Designing a minibinder for a WXG100 family protein: problems and solutions

Target, WXG100 family type VII secretion target from Lentisphaera: MAKASIDPSQVRAFAAELKNFNQELQNRMLSLRGRYKALSETWQDQEHARFAEEFERAMKSLKKFVECSNDQAPLLIRKADKIDEYLKQR
Starting minibinder: MSDIESLISTIASAISSAVAKFSRAFRRFSSSDDDDDDEVIRLLVVAARAMLRYLDLAEEFLDSKSS

Predicted structure:
Amino acid sequence: MAKASIDPSQVRAFAAELKNFNQELQNRMLSLRGRYKALSETWQDQEHARFAEEFERAMKSLKKFVECSNDQAPLLIRKADKIDEYLKQR
Amino acid sequence: MSDIESLISTIASAISSAVAKFSRAFRRFSSSDDDDDDEVIRLLVVAARAMLRYLDLAEEFLDSKSS
Repeated sequence: MAKASIDPSQVRAFAAELKNFNQELQNRMLSLRGRYKALSETWQDQEHARFAEEFERAMKSLKKFVECSNDQAPLLIRKADKIDEYLKQR
Repeated sequence: MSDIESLISTIASAISSAVAKFSRAFRRFSSSDDDDDDEVIRLLVVAARAMLRYLDLAEEFLDSKSS
């Protein structure tokens, strides 16, 4: 997409959609951790051991995604604001 | 069951790589005057698909253990 064709409303829409997606991820992560914790009290076999290792790794990666998205979303909004200010001058 | 575990493991590995690539591209796009949003969107789609697939499979797998 050419720089002159960047649409501030599209940038804002992307930031909003990302925020909604992050909330859904966080909700599902929390639910899964609770379900796993309850099951882990009685589920102690080799299958559990393999799942537990991969589960913690996956949760860490999802957390990194949410953190990155939350950190960068305000910068997207500021980017859209700067474009609006420029267009307003003309 | 063993098939589901193998698939879960494969997707978990893919998530780490996909999230790292997306995060790097998104930070670059957000913090600079760079207008390459095609790369950010492509990497987002890859990461989101992997994360959503993982969540679906993990939920299904844990359901099979709760009965």
Every structure and every outcome below is computed, judged from modelled interfaces; none has been measured in an experiment.

1. Problem: The parent is the starting design. Trial 1 makes two replacements in the binder's helix 1, E5K and S16G. One reverses a charge and the other removes a small polar side chain. Does the design gain or lose? Solution: It ranks far lower than the parent, which stays unchanged. In the parent, binder E5 sits close to target E47, a like charge, but also forms a salt bridge with target R50. K5 pairs with E47 instead, and the R50 bridge is gone. Position 16 has only a marginal contact with target S61 before and after. Swapping one salt bridge for another does not explain so large a drop, and the pair cannot be separated here.

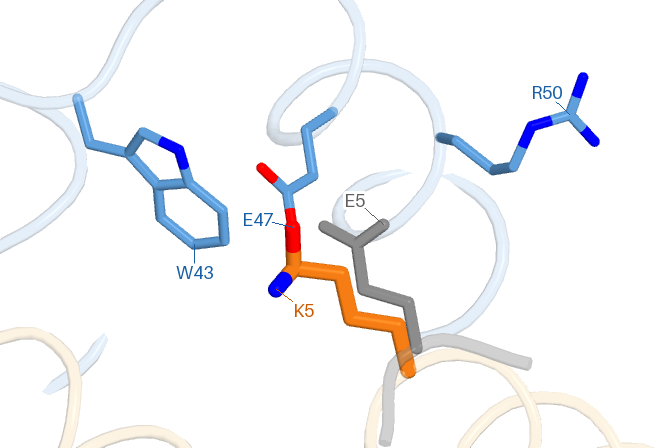
Close-up of E5K with target residues W43, E47 and R50; the old side chain is gray, the new one orange and the target blue. Each close-up shows one of several predicted models, with close polar atoms joined by dashes; the discussion ignores those that don't recur across predictions.

2. Problem: Trial 2 makes one replacement in helix 1 of the same parent, F26Y, which adds a hydroxyl group to an aromatic ring. Is this harmless? Solution: No, it is predicted to be harmful, and the parent stands. F26 rests against a broad patch of the target: F14, L18, C68, S69, Q72 and L76. Y26 touches D71 and L75 instead, and neighbouring binder residues I15, S23 and R27 each lose a contact too. A likely reason is that the added polar group is poorly suited to such a largely greasy patch.

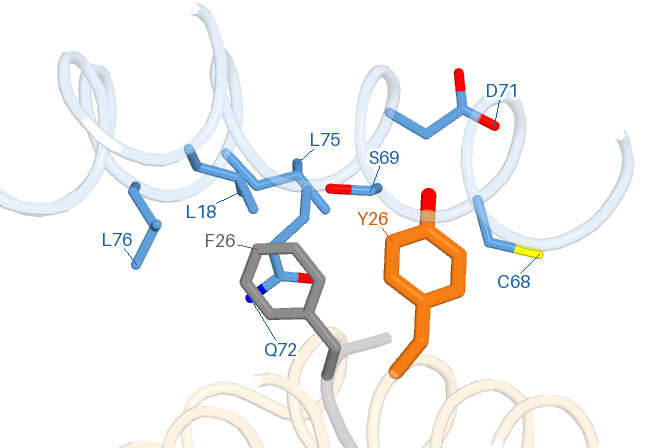
Close-up of F26Y with target residues L18, C68, S69, D71, Q72, L75 and L76.

3. Problem: Trial 3 combines F22G in helix 1 with A58F and E59W in helix 2. One side chain is removed and two large aromatic ones are added. What is the net effect? Solution: The design is expected to be a weaker binder than the parent, which is kept. F22 covers target F65, and G22 hardly reaches it. F58 gains ground, adding target F51, F55 and A58 to the L32 contact that A58 already has. W59 touches S31, L32 and R35 but gives up E59's salt bridge with R28 and its backbone hydrogen bond to R35. Perhaps the added aromatic surface does not repay these losses, though the trial cannot say which replacement matters most.

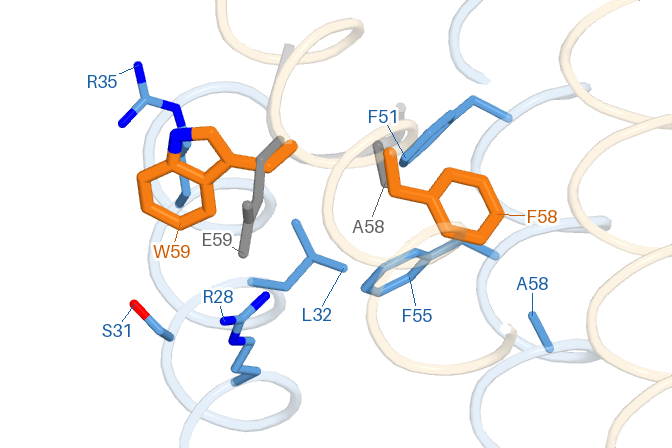
Close-up of A58F and E59W with target residues R28, S31, L32, R35, F51, F55 and A58.

4. Problem: Trial 4 tests L62K alone, near the end of the binder's helix 2. Can a long charged side chain stand in for leucine? Solution: Predicted affinity decreases sharply, and the parent is unchanged. L62 is buried among target residues L32, Y36, L39, W43 and F51. With K62 the model no longer settles on a trustworthy placement, so no new contacts can be read. The probable cause is the charge, which is costly to bury among greasy and aromatic side chains.

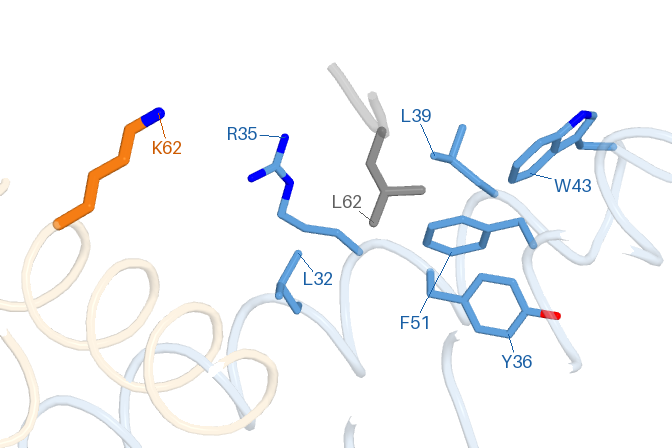
Close-up of L62K, laid onto the earlier design's pose, with target residues L32, R35, Y36, L39, W43 and F51.

5. Problem: Trial 5 returns to position 22 of helix 1 with a milder replacement, F22L. Is any greasy side chain enough here? Solution: Apparently not, since the variant ranks lower and the parent remains. L22 still touches target F65, as F22 does. The changes appear nearby: binder S23 loses target C68, and binder F26 loses F14 and L18. Leucine is smaller than phenylalanine and has no ring, so it may support this region less well.

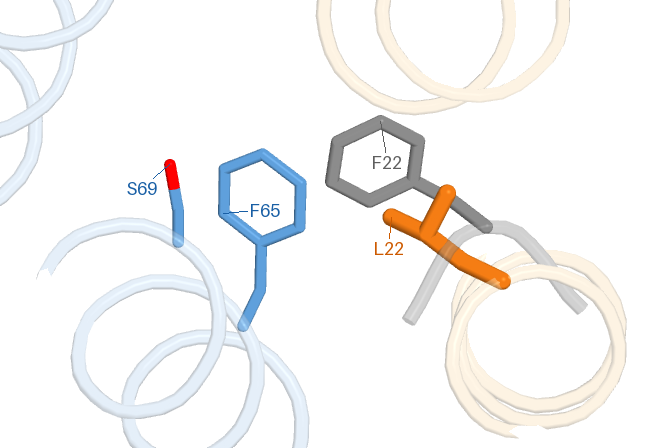
Close-up of F22L with target residues F65 and S69.

6. Problem: Trial 6 places an acid in the middle of helix 1, S16E. How does a negative charge fare at this spot? Solution: It is predicted to be helpful, and the design carrying E16 becomes the new parent. S16 only grazes target S61, whereas E16 forms a salt bridge with target R57. Binder F26 loses its contact with S69, evidently a bearable cost. The opposite charges of E16 and R57 offer a simple reason for the gain.

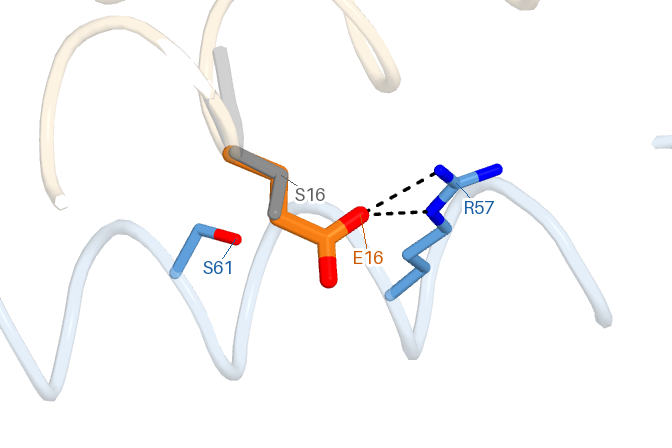
Close-up of S16E with target residues R57 and S61.

7. Problem: Trial 7 adds two larger aromatic side chains to the E16 parent: F29W at the end of helix 1 and D38Y at the start of helix 2. Does more bulk help? Solution: The pair ranks lower, so neither replacement is kept. F29 touches target L76 and K79, and its backbone hydrogen bonds to K79. W29 keeps the backbone bond and L76 but loses the side-chain contact with K79. Position 38 has no lasting contact with the target in either version. These small changes do not clearly account for the result, and the two replacements are not tested apart.

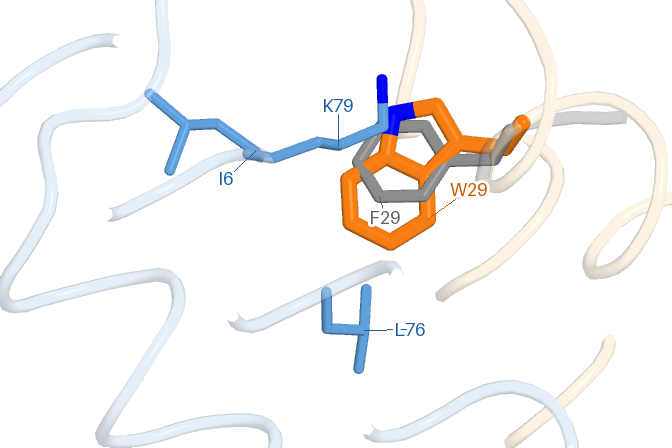
Close-up of F29W with target residues I6, L76 and K79.

8. Problem: Trial 8 makes three replacements together: R27E and F29L in helix 1, and M51I in helix 2. What happens to the interface? Solution: Predicted affinity decreases, and the E16 parent stays. E27 gains a salt bridge with target K64, where R27 only brushes Q72. L29 loses L76, K79 and the backbone hydrogen bond, leaving a faint contact with Q72. I51 keeps L25, L62 and F65 but no longer reaches F21. The new salt bridge evidently does not make up for the rest, but blame cannot be assigned to one replacement.

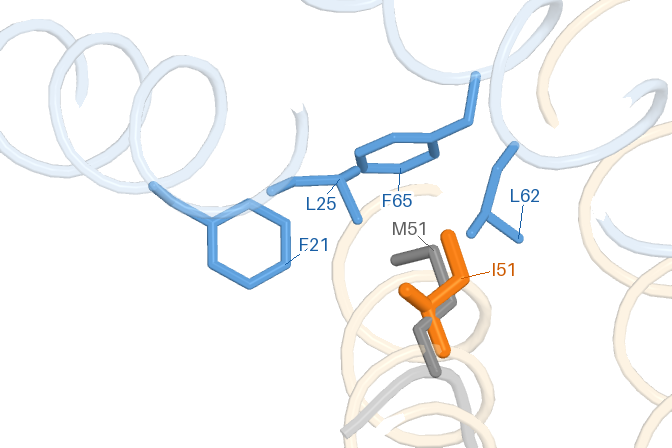
Close-up of M51I with target residues F21, L25, L62 and F65.

9. Problem: Trial 9 changes two helix 2 positions, M51Q and K65A. One turns a greasy side chain polar, and the other removes a charged one. Can the interface absorb both? Solution: It is expected to be a far weaker binder, and the parent holds its place. M51 lies against target F21, L25, L62 and F65, while K65 touches L39 and W43 and forms a salt bridge with E47. The variant yields no reliable placement on the target, so its own contacts are unknown. Putting a polar amide among greasy residues is a plausible part of the problem, but the effect of K65A is not isolated.

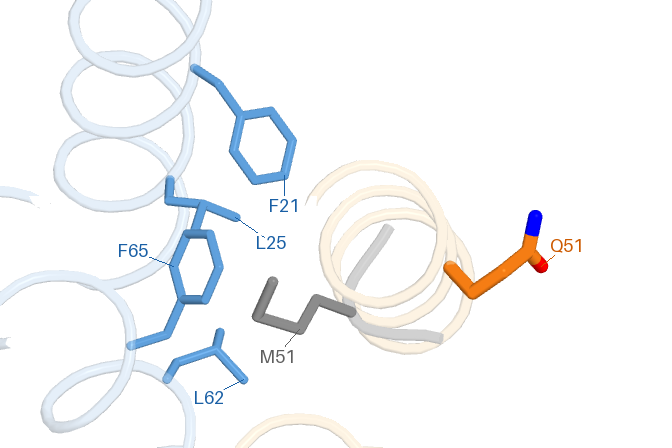
Close-up of M51Q, laid onto the earlier design's pose, with target residues F21, L25, L62 and F65.

10. Problem: Trial 10 makes L52I and D56W, both in helix 2. The first reshapes a greasy side chain, and the second trades an acid for a large aromatic. Are they tolerated? Solution: No, the design ranks far lower and the parent is retained. L52 touches target F21, and D56 forms a salt bridge with target R28. Again the model gives no dependable pose for the variant. W56 cannot pair with R28 through a negative charge, which may contribute, but the share due to L52I is unknown.

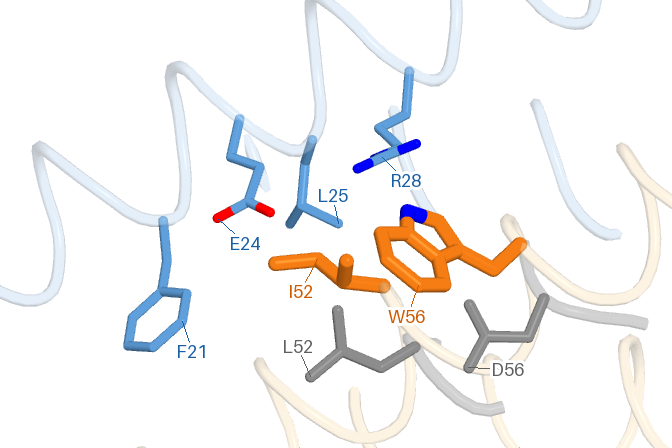
Close-up of L52I and D56W with target residues F21, E24, L25 and R28.

11. Problem: Trial 11 tests L44I alone in helix 2, a swap between side chains of equal size and similar greasiness. Does the shape matter? Solution: The replacement is predicted to be strongly harmful, so L44 remains in the parent. L44 touches target F14 and F65, while I44 keeps F14, loses F65 and picks up L18. Isoleucine branches closer to the backbone, which may fit less well here, but the modest shift in contacts does not explain the size of the drop.

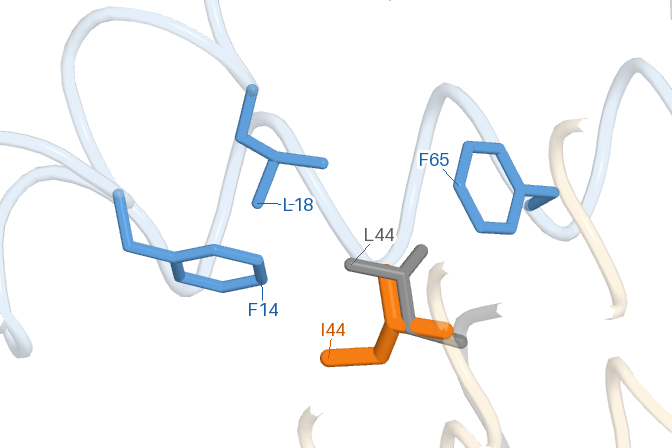
Close-up of L44I with target residues F14, L18 and F65.

12. Problem: Trial 12 brings three replacements to the E16 parent: E5L and S9E in helix 1, and A48E in helix 2. One acid leaves and two arrive. What is the balance? Solution: The trio ranks higher, and all three join E16 in the new parent. L5 gives up the salt bridge with target R50 but touches E47, R50 and F51. E9 supplies its own salt bridge with R50 and still touches E54. E48 keeps the contact with target F21, though it sits near E17, a like charge. E9 may take over the pairing that E5 provided, but the gain belongs to the set, not to any one member.

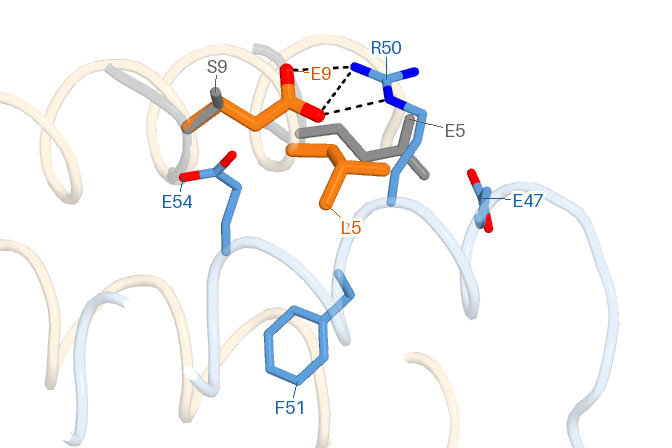
Close-up of E5L and S9E with target residues E47, R50, F51 and E54.

13. Problem: Trial 13 tests V40Q alone, near the start of helix 2. Is a longer polar side chain acceptable? Solution: It is expected to be a weaker binder, and the parent is unchanged. V40 touches target F14, while Q40 makes no lasting contact with the target. The likely reason is that a polar amide is a poorer partner for an aromatic ring than a greasy valine.

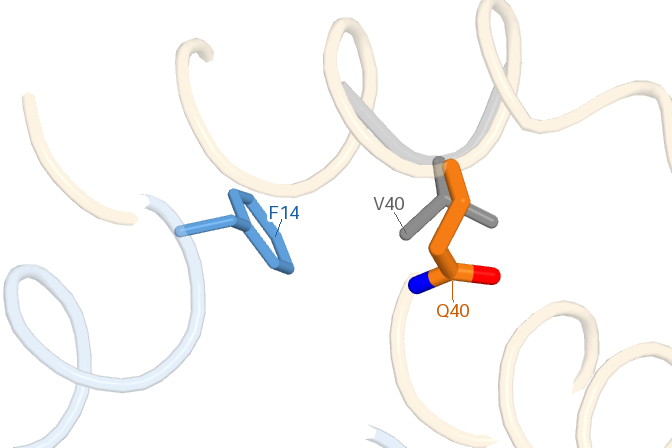
Close-up of V40Q with target residue F14.

14. Problem: Trial 14 replaces two of the parent's acids with leucine, E16L in helix 1 and E48L in helix 2. Does greasiness serve better than charge? Solution: Not in this pair, which ranks lower, so both acids stay. L16 loses the salt bridge with target R57 and only grazes R57 and S61. L48 still touches F21 and is free of the like charge at E17. The lost salt bridge is a reasonable suspect, although the two replacements are not separated.

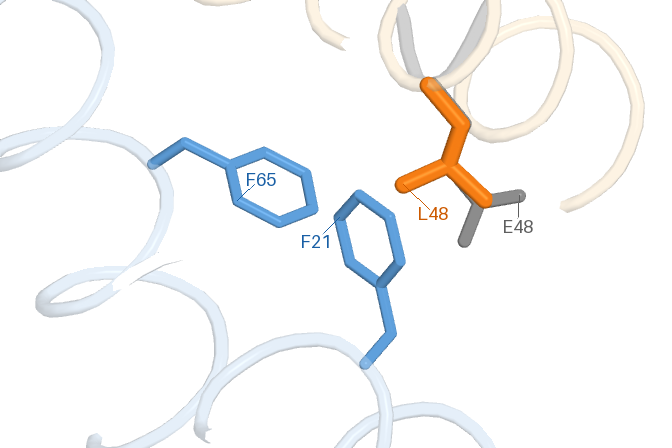
Close-up of E48L with target residues F21 and F65.

15. Problem: Trial 15 tests F29L by itself at the end of helix 1. How much does the ring matter? Solution: Very little, it seems: the replacement is predicted to be harmless, with a ranking about level with the parent's, and it is not adopted. L29 still touches target L76 and keeps the backbone hydrogen bond to K79, losing only the side-chain contact with K79. Greasy contact with L76 may be enough here. The result also suggests that F29L was not the main fault in trial 8, though that parent was different.

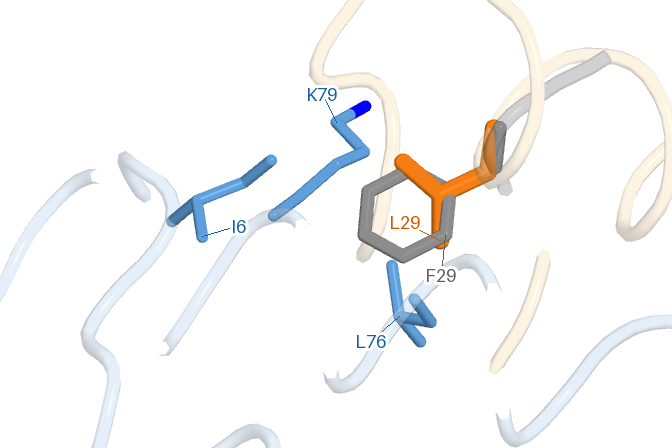
Close-up of F29L with target residues I6, L76 and K79.

16. Problem: Trial 16 puts another acid into helix 1, S23E. Does it find a use? Solution: It makes no real difference to the predicted ranking, and S23 stays in the parent. Both S23 and E23 touch target C68, and the new charge gains no salt bridge. With no charged partner engaged, a neutral result is unsurprising.

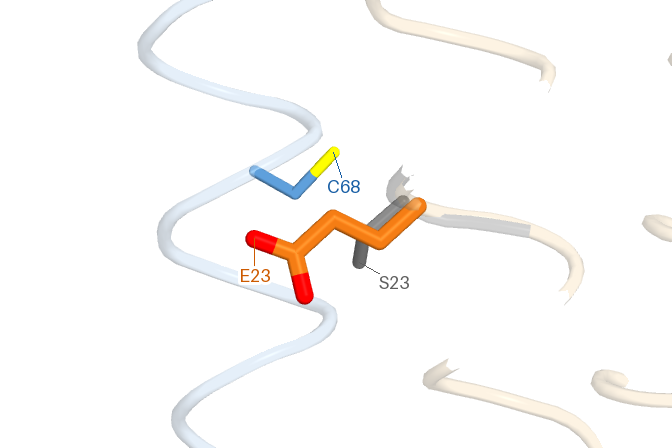
Close-up of S23E with target residue C68.

17. Problem: Trial 17 pairs M1S, at the loop that begins the binder, with A12V in helix 1. Do they change anything? Solution: Yes, predicted affinity increases, and both replacements enter the parent. S1 grazes target E47 just as M1 does. A12 barely reaches E54 and A58, whereas V12 sits firmly against E54, R57 and A58. Valine's larger greasy side chain may explain the gain, but M1S is not tested alone.

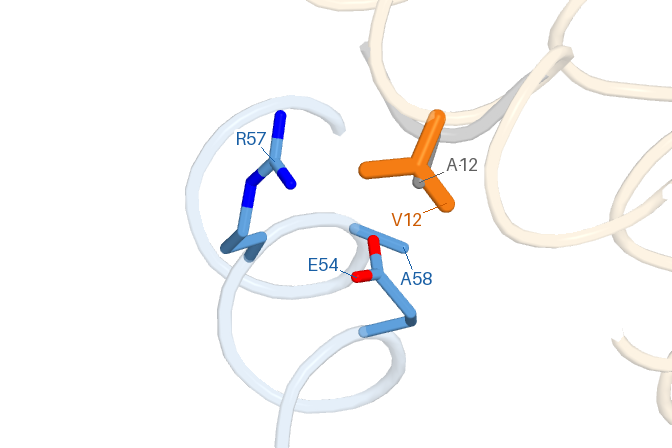
Close-up of A12V with target residues E54, R57 and A58.

The overall best is the design from trial 17, which ranks far higher than the start. It carries M1S, E5L, S9E, A12V, S16E and A48E.
Best design: SSDILSLIETIVSAIESAVAKFSRAFRRFSSSDDDDDDEVIRLLVVAERAMLRYLDLAEEFLDSKSS

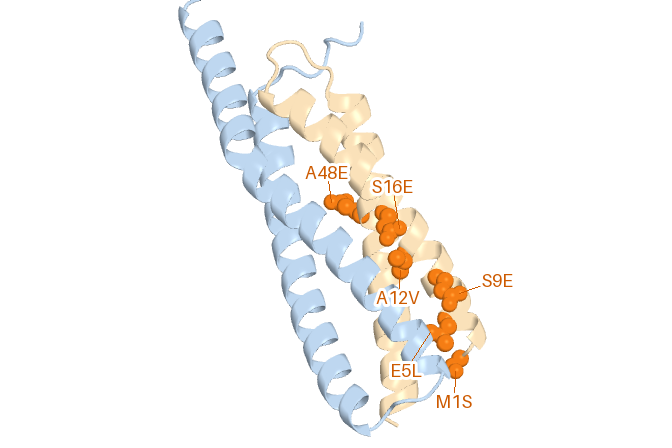
The whole final complex, target pale blue and binder pale orange, with the side chains that differ from the start shown as orange spheres.

What does this target want from a binder? The predictions favor a greasy core along both helices, set against target residues such as F14, F21, L62 and F65. Binder F22, F26, V40, L44 and L62 carry much of it: each ranks lower when replaced alone, even by a close relative in F22L, F26Y and L44I. M51 appears to belong here too, though it is tested only in combinations. Position 29 is more forgiving, accepting leucine as well as phenylalanine.

Around this core, the target's arginines favor acids. E16 facing R57 has the clearest support, since S16E helps on its own. E9 facing R50 arrives within a helpful set, and D56 and E59 facing R28 are lost only in combinations that rank lower. Greasy L5 and V12 also look useful, but each comes with other replacements.

The predictions advise against placing polar or charged side chains in the greasy core, and against giving up established salt bridges for aromatic bulk. A new charge is no guarantee of a gain: S23E finds no partner and changes little, and R27E finds one within a trio that still ranks lower.